The target is a fibroblast growth factor 11-like protein from Malacalcyonacea, a group of soft corals, and the sequence used may be just one domain of it.

Target sequence: MNRYMKCLNHEFSHRQGCIFTDFHVHEEVEGVQMFMGRRLPPNPSRRICRLQNRNSFFLTISESGGIMGTKNIQDAFNKIQIISMGKNLISFSPKDSSMYLAVDKNGNMFLTRKTKDVKIDQFIFEEKMDDTFYISYKLKAYRGKRAWYLSIDEHGNVSMVRCLPGTTQANSQFFLIQLKKRHSL

The site spans several strands and their loops. It includes a hydrophobic patch (target M129, F133, Y134 and F175), bordered by polar residues such as N43, S45, N88 and Q178. The binder is a helical minibinder of 88 residues that meets this surface mainly with its first two helices.

Starting binder: MRELTEEEKARLEITIDQLEDWAEEIEERLEAGEDVDLSDNPAVNQLANVRKAASKTPPYRRAYRTLMGIAEKHGLADELEAILAENA

Predicted complex (target, then binder):
């Protein structure tokens, strides 16, 4: 199944086992880098953005201050790194951080490193733009017909909200405001 | 062609402007010799996602020409069209 890949790895440093073959491109420190049977790119596209929902709250993420919403455009932590993980798939990280926004089985949000012990589907969201050009962010791994959507409520509390696809409300409808690539240093 | 509200037109304009910045990244990577998978690129995916609502608008056509120009230069035109048609 993957024996040719193991033989070729001398030039690429690594081989992997037989089930859902893992390819490691920078793996000696990072662990498994596969998602849904597909190798994650070693240098994914990254953009620095502000995310503002329809109620005017910006998502903020800080390693020390948690996950919050704010209406203050001058907030120090409203610059979010959006990392492309595949077709319409992304992860969120604080600007200049190696930590990822993740969701546990109960819908609680936390920051984590990408490691062997963290399921990769805990920090991958599906990005879907609607025909009014707002974007929803659904946790890709879900159970049943209802999915978990990123939401900021009218008090600025960030949470995952369950709803049917296509029925998201304003709290879960975002507009992405990208910092210009040449000026985002 | 669907009639867009003024707010939808404004969001579309901003969305398209941001796609052009992402398109520059595609070109930079291709010129550096990287193996770029267009289906993973946010500019390509966002263009595909707005195509149904906006394909006849001047902003869409401008972004399409930009991305297609890059794709043709690097032999990826058929791949780009396949991705755009898949999401229509």
């Amino acid at each position: 199944m993957n024996r040719y890949m193991k033989c070729l790895n001398h030039e690429f440093s690594h081989r992997q086992g037989c089930i859902f073959t893992d390819f490691h491109v920078h793996e000696e420190v990072e662990g498994v880098q596969m998602f849904m049977g597909r190798r994650l790119p070693p240098n994914p596209s990254r953009r620095i953005c502000r995310l503002q929902n329809r109620n005017s709250f910006f998502l903020t993420i800080s390693e020390s201050g948690g996950i919050m919403g704010t209406k203050n455009i001058q907030d120090a932590f409203n610059k979010i790194q959006i990392i492309s993980m595949g077709k319409n798939l992304i992860s969120f990280s604080p600007k200049d951080s190696s930590m990822y926004l993740a969701v546990d089985k109960n819908g609680n949000m936390f920051l984590t490193r990408k490691t062997k012990d963290v399921k990769i589907d805990q920090f991958i969201f599906e990005e879907k733009m609607d025909d009014t050009f707002y974007i929803s962010y659904k946790l890709k791994a879900y159970r049943g017909k209802r999915a978990w959507y990123l939401s900021i409520d009218e008090h600025g509390n960030v949470s995952m909200v369950r709803c049917l696809p296509g029925t998201t409300q304003a709290n879960s409808q975002f507009f992405l405001i990208q910092l210009k690539k040449r000026h985002s240093l | 062609m669907r009639e867009l509200t003024e707010e939808e037109k404004a969001r579309l304009e901003i969305t398209i402007d941001q796609l052009e910045d992402w398109a520059e990244e595609i070109e930079e990577r291709l010129e550096a010799g990287e193996d770029v998978d267009l289906s993973d690129n946010p500019a390509v995916n966002q263009l595909a996602n707005v195509r149904k609502a906006a394909s006849k608008t001047p902003p869409y056509r401008r972004a399409y020409r930009t991305l297609m120009g890059i794709a043709e230069k690097h032999g990826l035109a058929d791949e780009l069209e396949a991705i755009l048609a898949e999401n229509a």

All structures and outcomes here are computed predictions, and none is a laboratory measurement. Each step edits the binder and is compared with the parent sequence, the best design up to that point.

## Step 1: D40E

Problem: Binder loop residue D40 rests against target G86. What does the longer acid of D40E do?

Solution: Predicted binding is unchanged, and the parent sequence stays. E40 still meets G86 and adds a backbone hydrogen bond with target S84, while binder D21 loses its salt bridge to target K180. The gain and loss may offset each other.

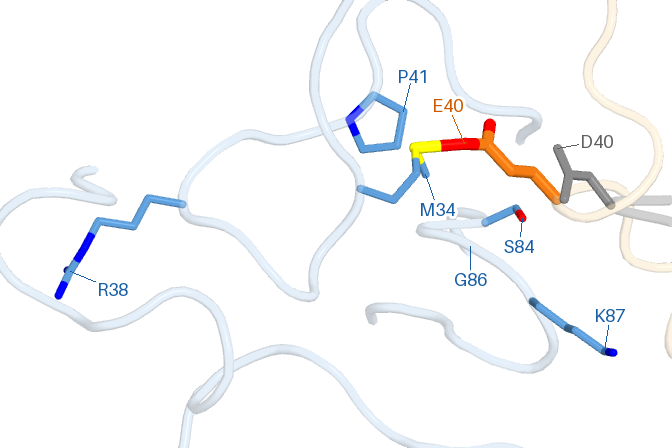
D40E near target S84 and G86, with the old side chain gray, the new one orange and target residues blue. Dashes in these pictures mark polar contacts in a single prediction; the text goes by what most predictions agree on, which may be fewer bonds.

## Step 2: L12Q and R29N

Problem: In helix 1, L12 packs against target F133, and R29 hydrogen-bonds to the backbone of target N43. How do L12Q and R29N fare together?

Solution: Predicted binding is much weaker, so both are dropped. Q12 still touches F133, but N29 has no steady partner, and binder E25 loses its bond to target S45. A polar amide may suit the aromatic ring poorly, and asparagine may be too short to reach N43. Their shares of the loss are unknown.

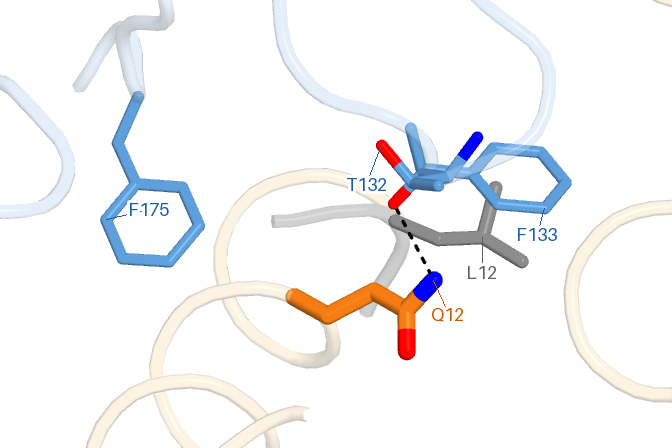
L12Q near target T132, F133 and F175, with the old binder overlaid on the new pose.

## Step 3: E24G and R29K

Problem: E24, in helix 1, forms a salt bridge with target R182, and R29 bonds to target N43. What follows from E24G with R29K?

Solution: The pair gives weaker predicted binding and is discarded. Neither new residue holds a target contact, and binder E25 again lets go of target S45. Lysine keeps the charge but lacks arginine's branched hydrogen-bonding tip, while glycine removes an acid and tends to loosen helices. Either could contribute.

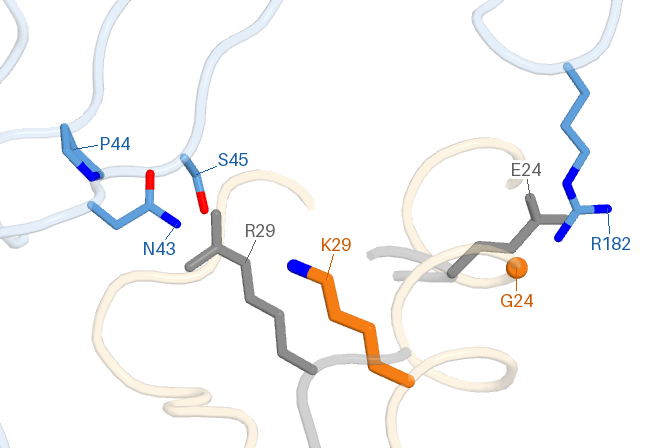
R29K and E24G with target N43, S45 and R182.

## Step 4: E24L and E25M

Problem: E24 pairs with target R182, and its helix neighbor E25 hydrogen-bonds to target S45. What if E24L and E25M make both hydrophobic?

Solution: Binding is predicted to be weaker, and the parent sequence stands. Neither replacement finds a steady contact, and binder D21 loses its bridge to target K180. This polar, basic edge probably offers little to nonpolar side chains.

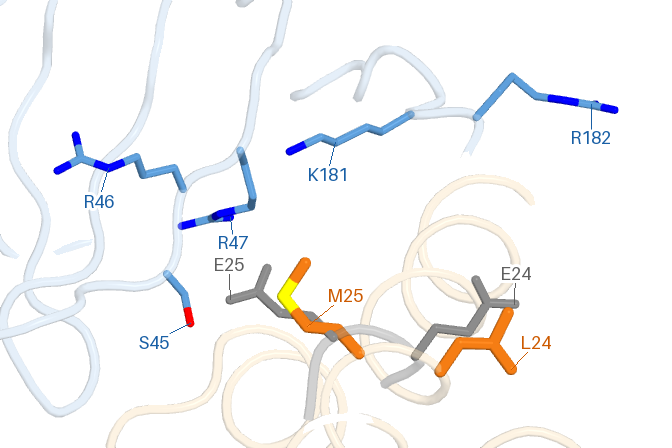
E25M and E24L with target S45, K181 and R182.

## Step 5: R29V

Problem: R29 reaches from helix 1 to the backbone of target N43. What does R29V do alone?

Solution: Predicted binding weakens, so arginine stays. V29 makes no steady contact, and binder N45 comes away from target K87. Asparagine, lysine and valine all miss the N43 bond, which suggests that both arginine's reach and its tip matter.

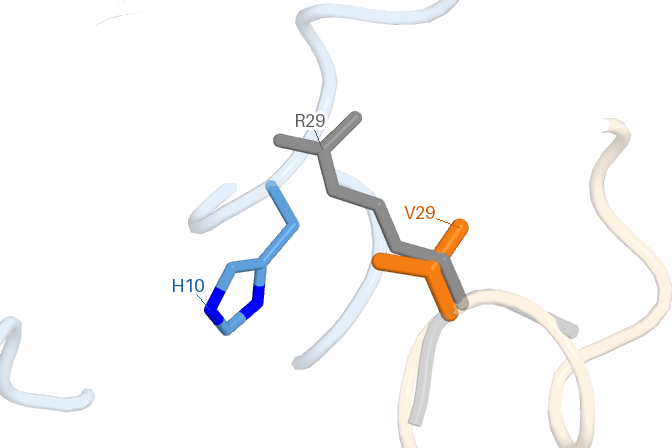
R29V with target H10, the old binder superimposed on the new pose.

## Step 6: N49Q

Problem: N49, in helix 2, hydrogen-bonds to target N88. What comes of lengthening it by one carbon with N49Q?

Solution: Predicted binding is stronger, and N49Q enters the parent sequence. Q49 keeps the N88 bond, adds hydrogen bonds to the backbone of target E127 and M129, and packs against target K128 and M129. Binder A54 also meets target F133, though the bridge from binder D21 to target K180 goes. The extra length probably brings the amide within reach of the strand's backbone.

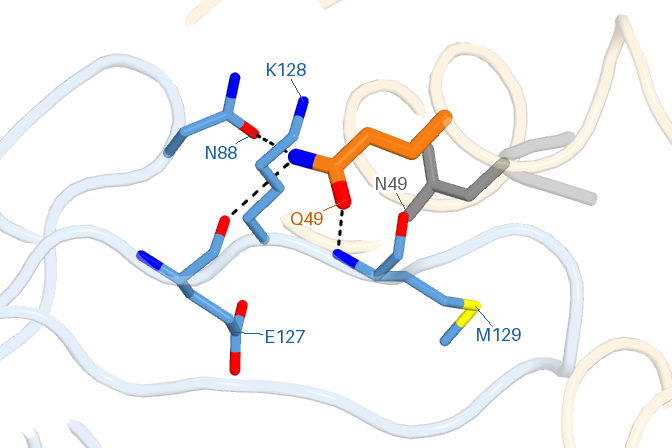
N49Q with target N88, E127, K128 and M129.

## Step 7: E25D and D40R

Problem: E25 bonds to target S45, and D40 lies against target G86. How does shortening one (E25D) while reversing the other's charge (D40R) turn out?

Solution: Predicted binding holds level, and neither edit is kept. D25 only grazes target S45 and K181, R40 still rests on G86, and binder Q49 stops packing against target M129. Position 40 seems to tolerate either charge.

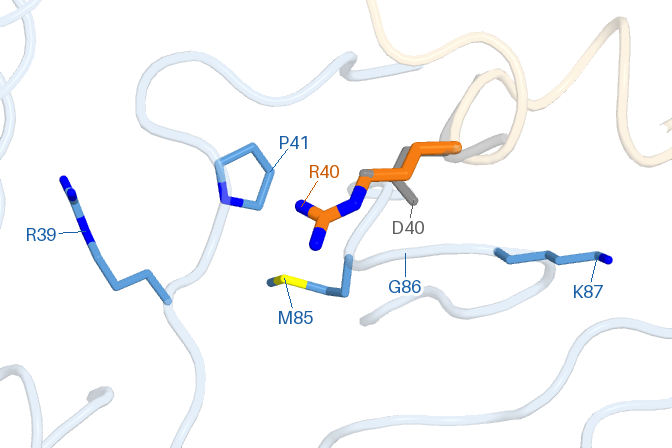
D40R near target P41, G86 and K87.

## Step 8: L4Y and S39T

Problem: Loop residue L4 packs against target F133, while S39, in another loop, just brushes target K87. What do L4Y and S39T bring?

Solution: They bring weaker predicted binding and are set aside. Y4 still sits on F133, and T39 only skims target G86 and K87. These contacts do not explain the decline.

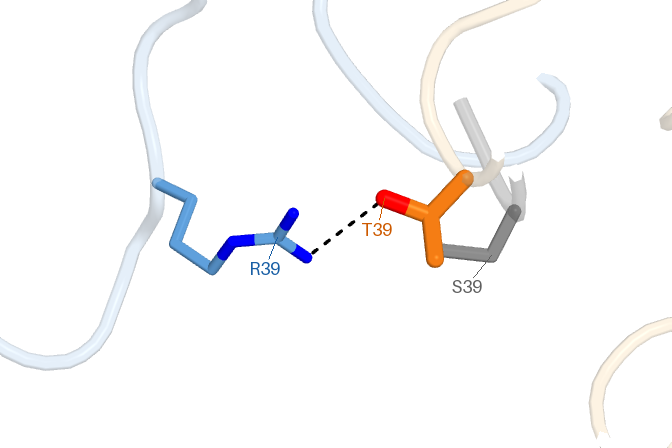
S39T with target R39.

## Step 9: E25D and D40E

Problem: E25 bonds to target S45, and D40 touches target G86. What if the acids trade lengths, through E25D and D40E?

Solution: Predicted binding is about the same, so the parent sequence remains. D25 has no steady contact, E40 stays on G86, and binder D21 regains its bridge to target K180. The S45 bond appears dispensable, at least with an acid still at position 25.

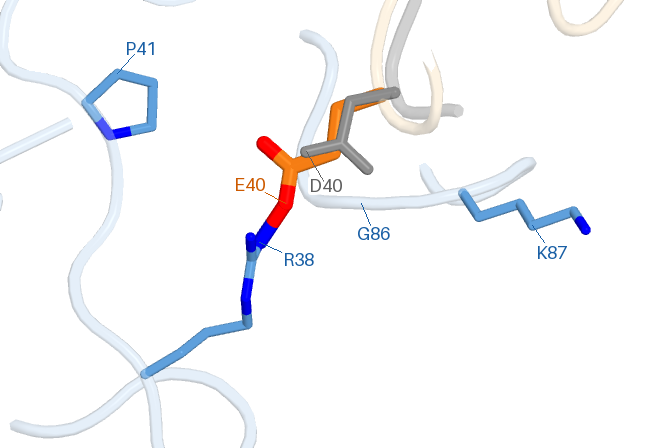
D40E among target R38, P41, G86 and K87.

## Step 10: E34T

Problem: Loop residue E34 makes only glancing contact with target N43. Does E34T matter?

Solution: Predicted binding hardly moves, and the edit is left out. T34 has no steady partner, while binder D40 gains a salt bridge to target R38. Position 34 probably contributes little here.

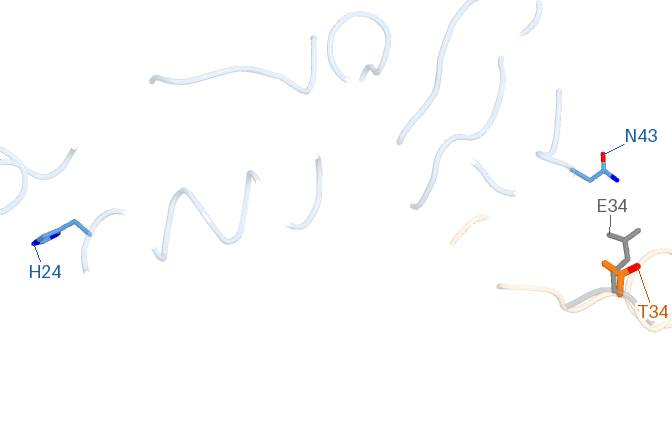
E34T with target H24 and N43.

## Step 11: R11T and A53E

Problem: R11, in helix 1, hydrogen-bonds to target Y134 and the T132 backbone, and packs against target Y134 and F175. A53, in helix 2, touches target D131 and F133. What is the effect of R11T with A53E?

Solution: Predicted binding is far weaker, and both are rejected. T11 touches F133 and F175 but loses arginine's hydrogen bonds, and E53 touches only F133. Binder E7 picks up target R54 and Y134, while binder Q18 and W22 lose contacts with target Q178. Threonine is probably too short, and glutamate may be repelled by D131, but the two effects cannot be separated.

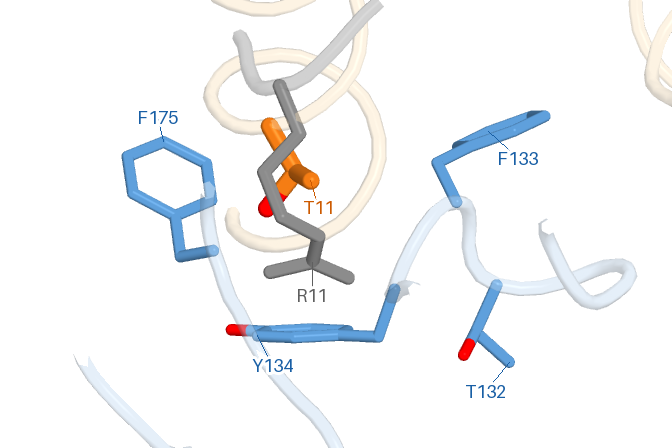
R11T with target T132, F133, Y134 and F175.

## Step 12: L4F

Problem: L4 lies on target F133. What happens when L4F sets one aromatic ring against another?

Solution: There is no clear change in predicted binding, and the parent sequence keeps leucine. F4 packs against F133, but binder A53 loses that ring and binder Q49 stops packing against target M129. The larger side chain seems to fit without a net benefit.

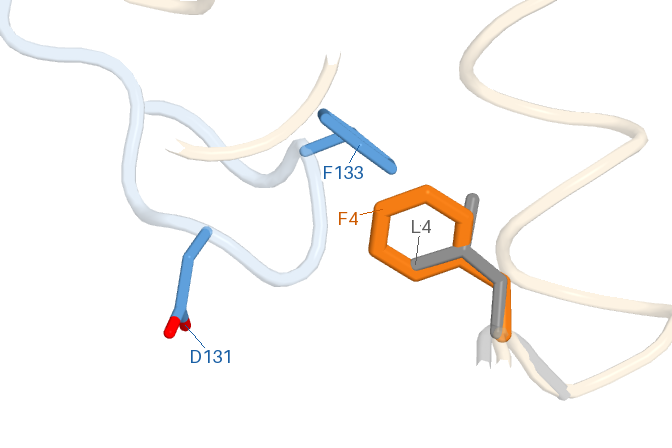
L4F beside target D131 and F133.

## Step 13: A53I

Problem: The methyl group of A53 touches target D131 and F133. How does the bulkier A53I fare?

Solution: Stronger binding is predicted, and A53I joins the parent sequence. I53 keeps both contacts and also reaches target M129. Nearby packing shifts: binder Q46 meets M129 as binder T15 leaves it, and binder V50 leaves F133. Isoleucine probably fills hydrophobic space that alanine leaves open and that charged glutamate would suit poorly.

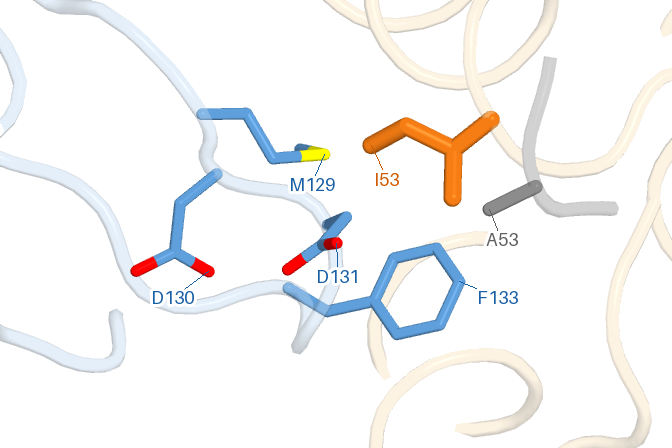
A53I with target M129, D131 and F133.

## Step 14: E25Y and N45S

Problem: E25 now bonds to target S45 and forms a salt bridge with target K181. N45, in helix 2, packs against target K87 and N88 and bonds to the N88 backbone. What do E25Y and N45S do?

Solution: Predicted binding comes out weaker, so neither is retained. Y25 keeps only packing against K181, serine scarcely reaches K87 or N88, and binder R29 loses its bond to target N43. The missing acid, the shorter side chain at 45, or both may be responsible.

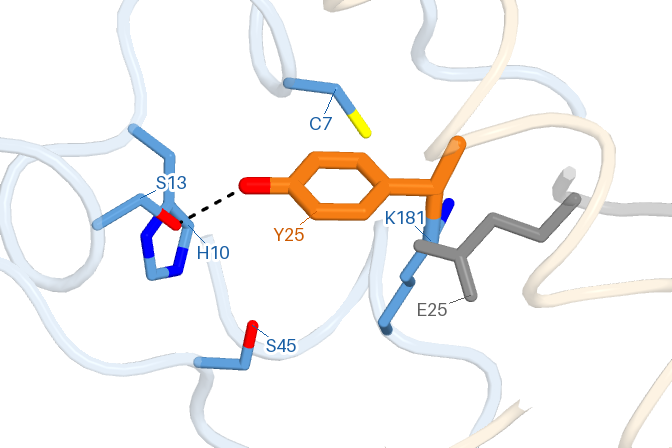
E25Y with target S45 and K181.

## Step 15: D35Y

Problem: Loop residue D35 has no steady target contact. What difference does the large ring of D35Y make?

Solution: Predicted binding is similar, and the parent sequence is kept. Y35 finds no partner either, and binder Q46 slips off target M129. This position probably lies outside the interface.

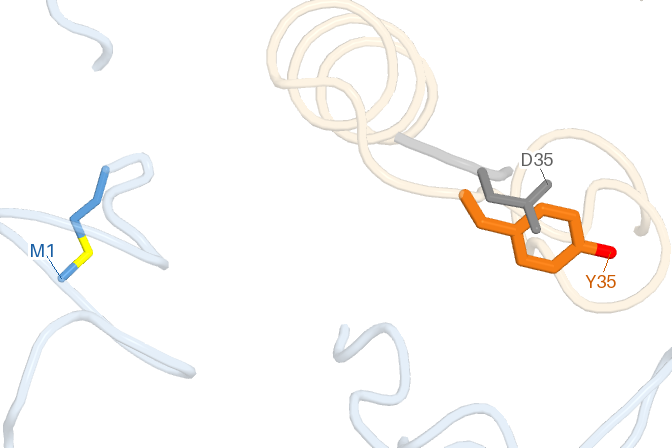
D35Y with target M1.

## Step 16: L4F and N41M

Problem: L4 packs against target F133, and loop residue N41 lightly touches target S45. How does L4F perform alongside N41M?

Solution: The pair makes predicted binding stronger, and both enter the parent sequence. F4 lies on F133, while M41 has no steady target contact. Binder D21 and E34 gain hydrogen bonds to target Q178 and N43 respectively, and binder D40 moves from target G86 to P41. Methionine may reshape its loop, but L4F was tested alone only before A53I, so neither edit can take sole credit.

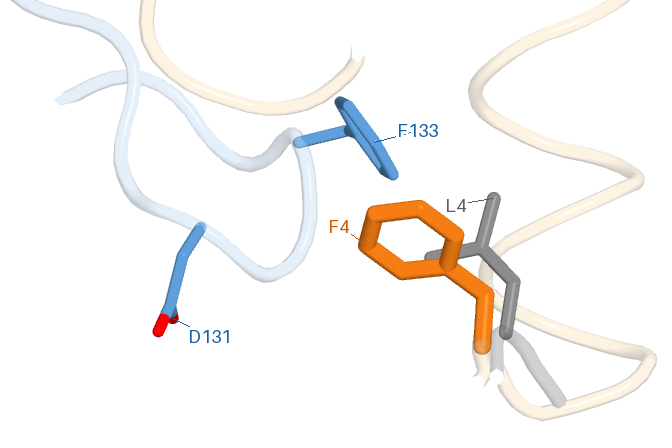
L4F next to target D131 and F133.

## Step 17: Q18N

Problem: Q18, in helix 1, hydrogen-bonds to the backbone of target L176 and Q178 and packs against the latter. What does the shorter amide of Q18N do?

Solution: Predicted binding is essentially unchanged, and glutamine stays. N18 keeps only the L176 bond, suggesting that this position's contacts with Q178 are not essential.

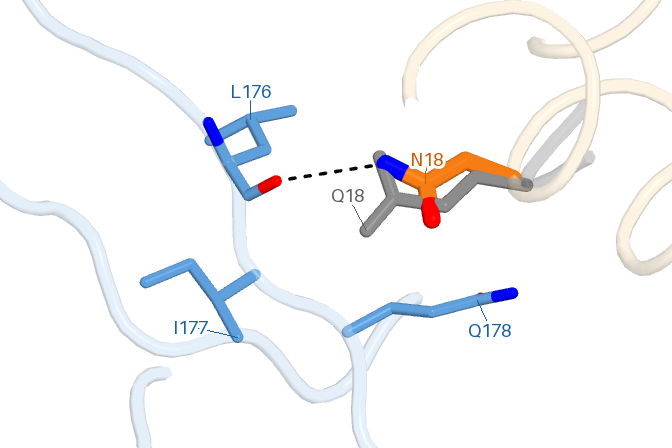
Q18N with target L176, I177 and Q178.

## What the target wants

The best design comes from step 16 and carries L4F, N41M, N49Q and A53I. Its predicted binding is much stronger than the starting binder's, and its interface is modelled with confidence.

Final binder: MREFTEEEKARLEITIDQLEDWAEEIEERLEAGEDVDLSDMPAVNQLAQVRKIASKTPPYRRAYRTLMGIAEKHGLADELEAILAENA

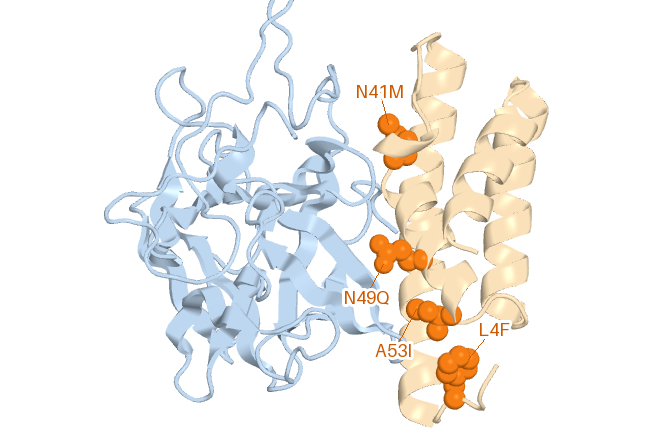
The final complex, with the target pale blue, the binder pale orange and side chains that differ from the start as orange spheres.

The predictions favor hydrophobic cover around target M129 and F133. Binder I53 has the clearest support, with L12, V50 and phenylalanine or leucine at position 4 around the same patch. Binder I14 and W22, never edited, pack against target F175 and against target R47 and Q178 respectively.

They also favor long polar side chains that reach the target's backbone: binder Q49 for target E127 and M129, binder R29 for target N43 and, on the evidence of a paired edit, binder R11 for target T132. Acids at binder positions 24 and 25 appear to suit the basic edge near target K181, and binder N45 sits against target K87 and N88. Binder M41 is favored in combination with F4, while positions 34, 35 and 40 tolerate the edits tried, and position 18 accepts either amide.

The predictions argue against replacing R29. More tentatively, because the edits come in pairs, they disfavor shortening binder R11 or N45, placing polar or charged side chains at 12 or 53, removing the acids at 24 and 25, and combining L4Y with S39T.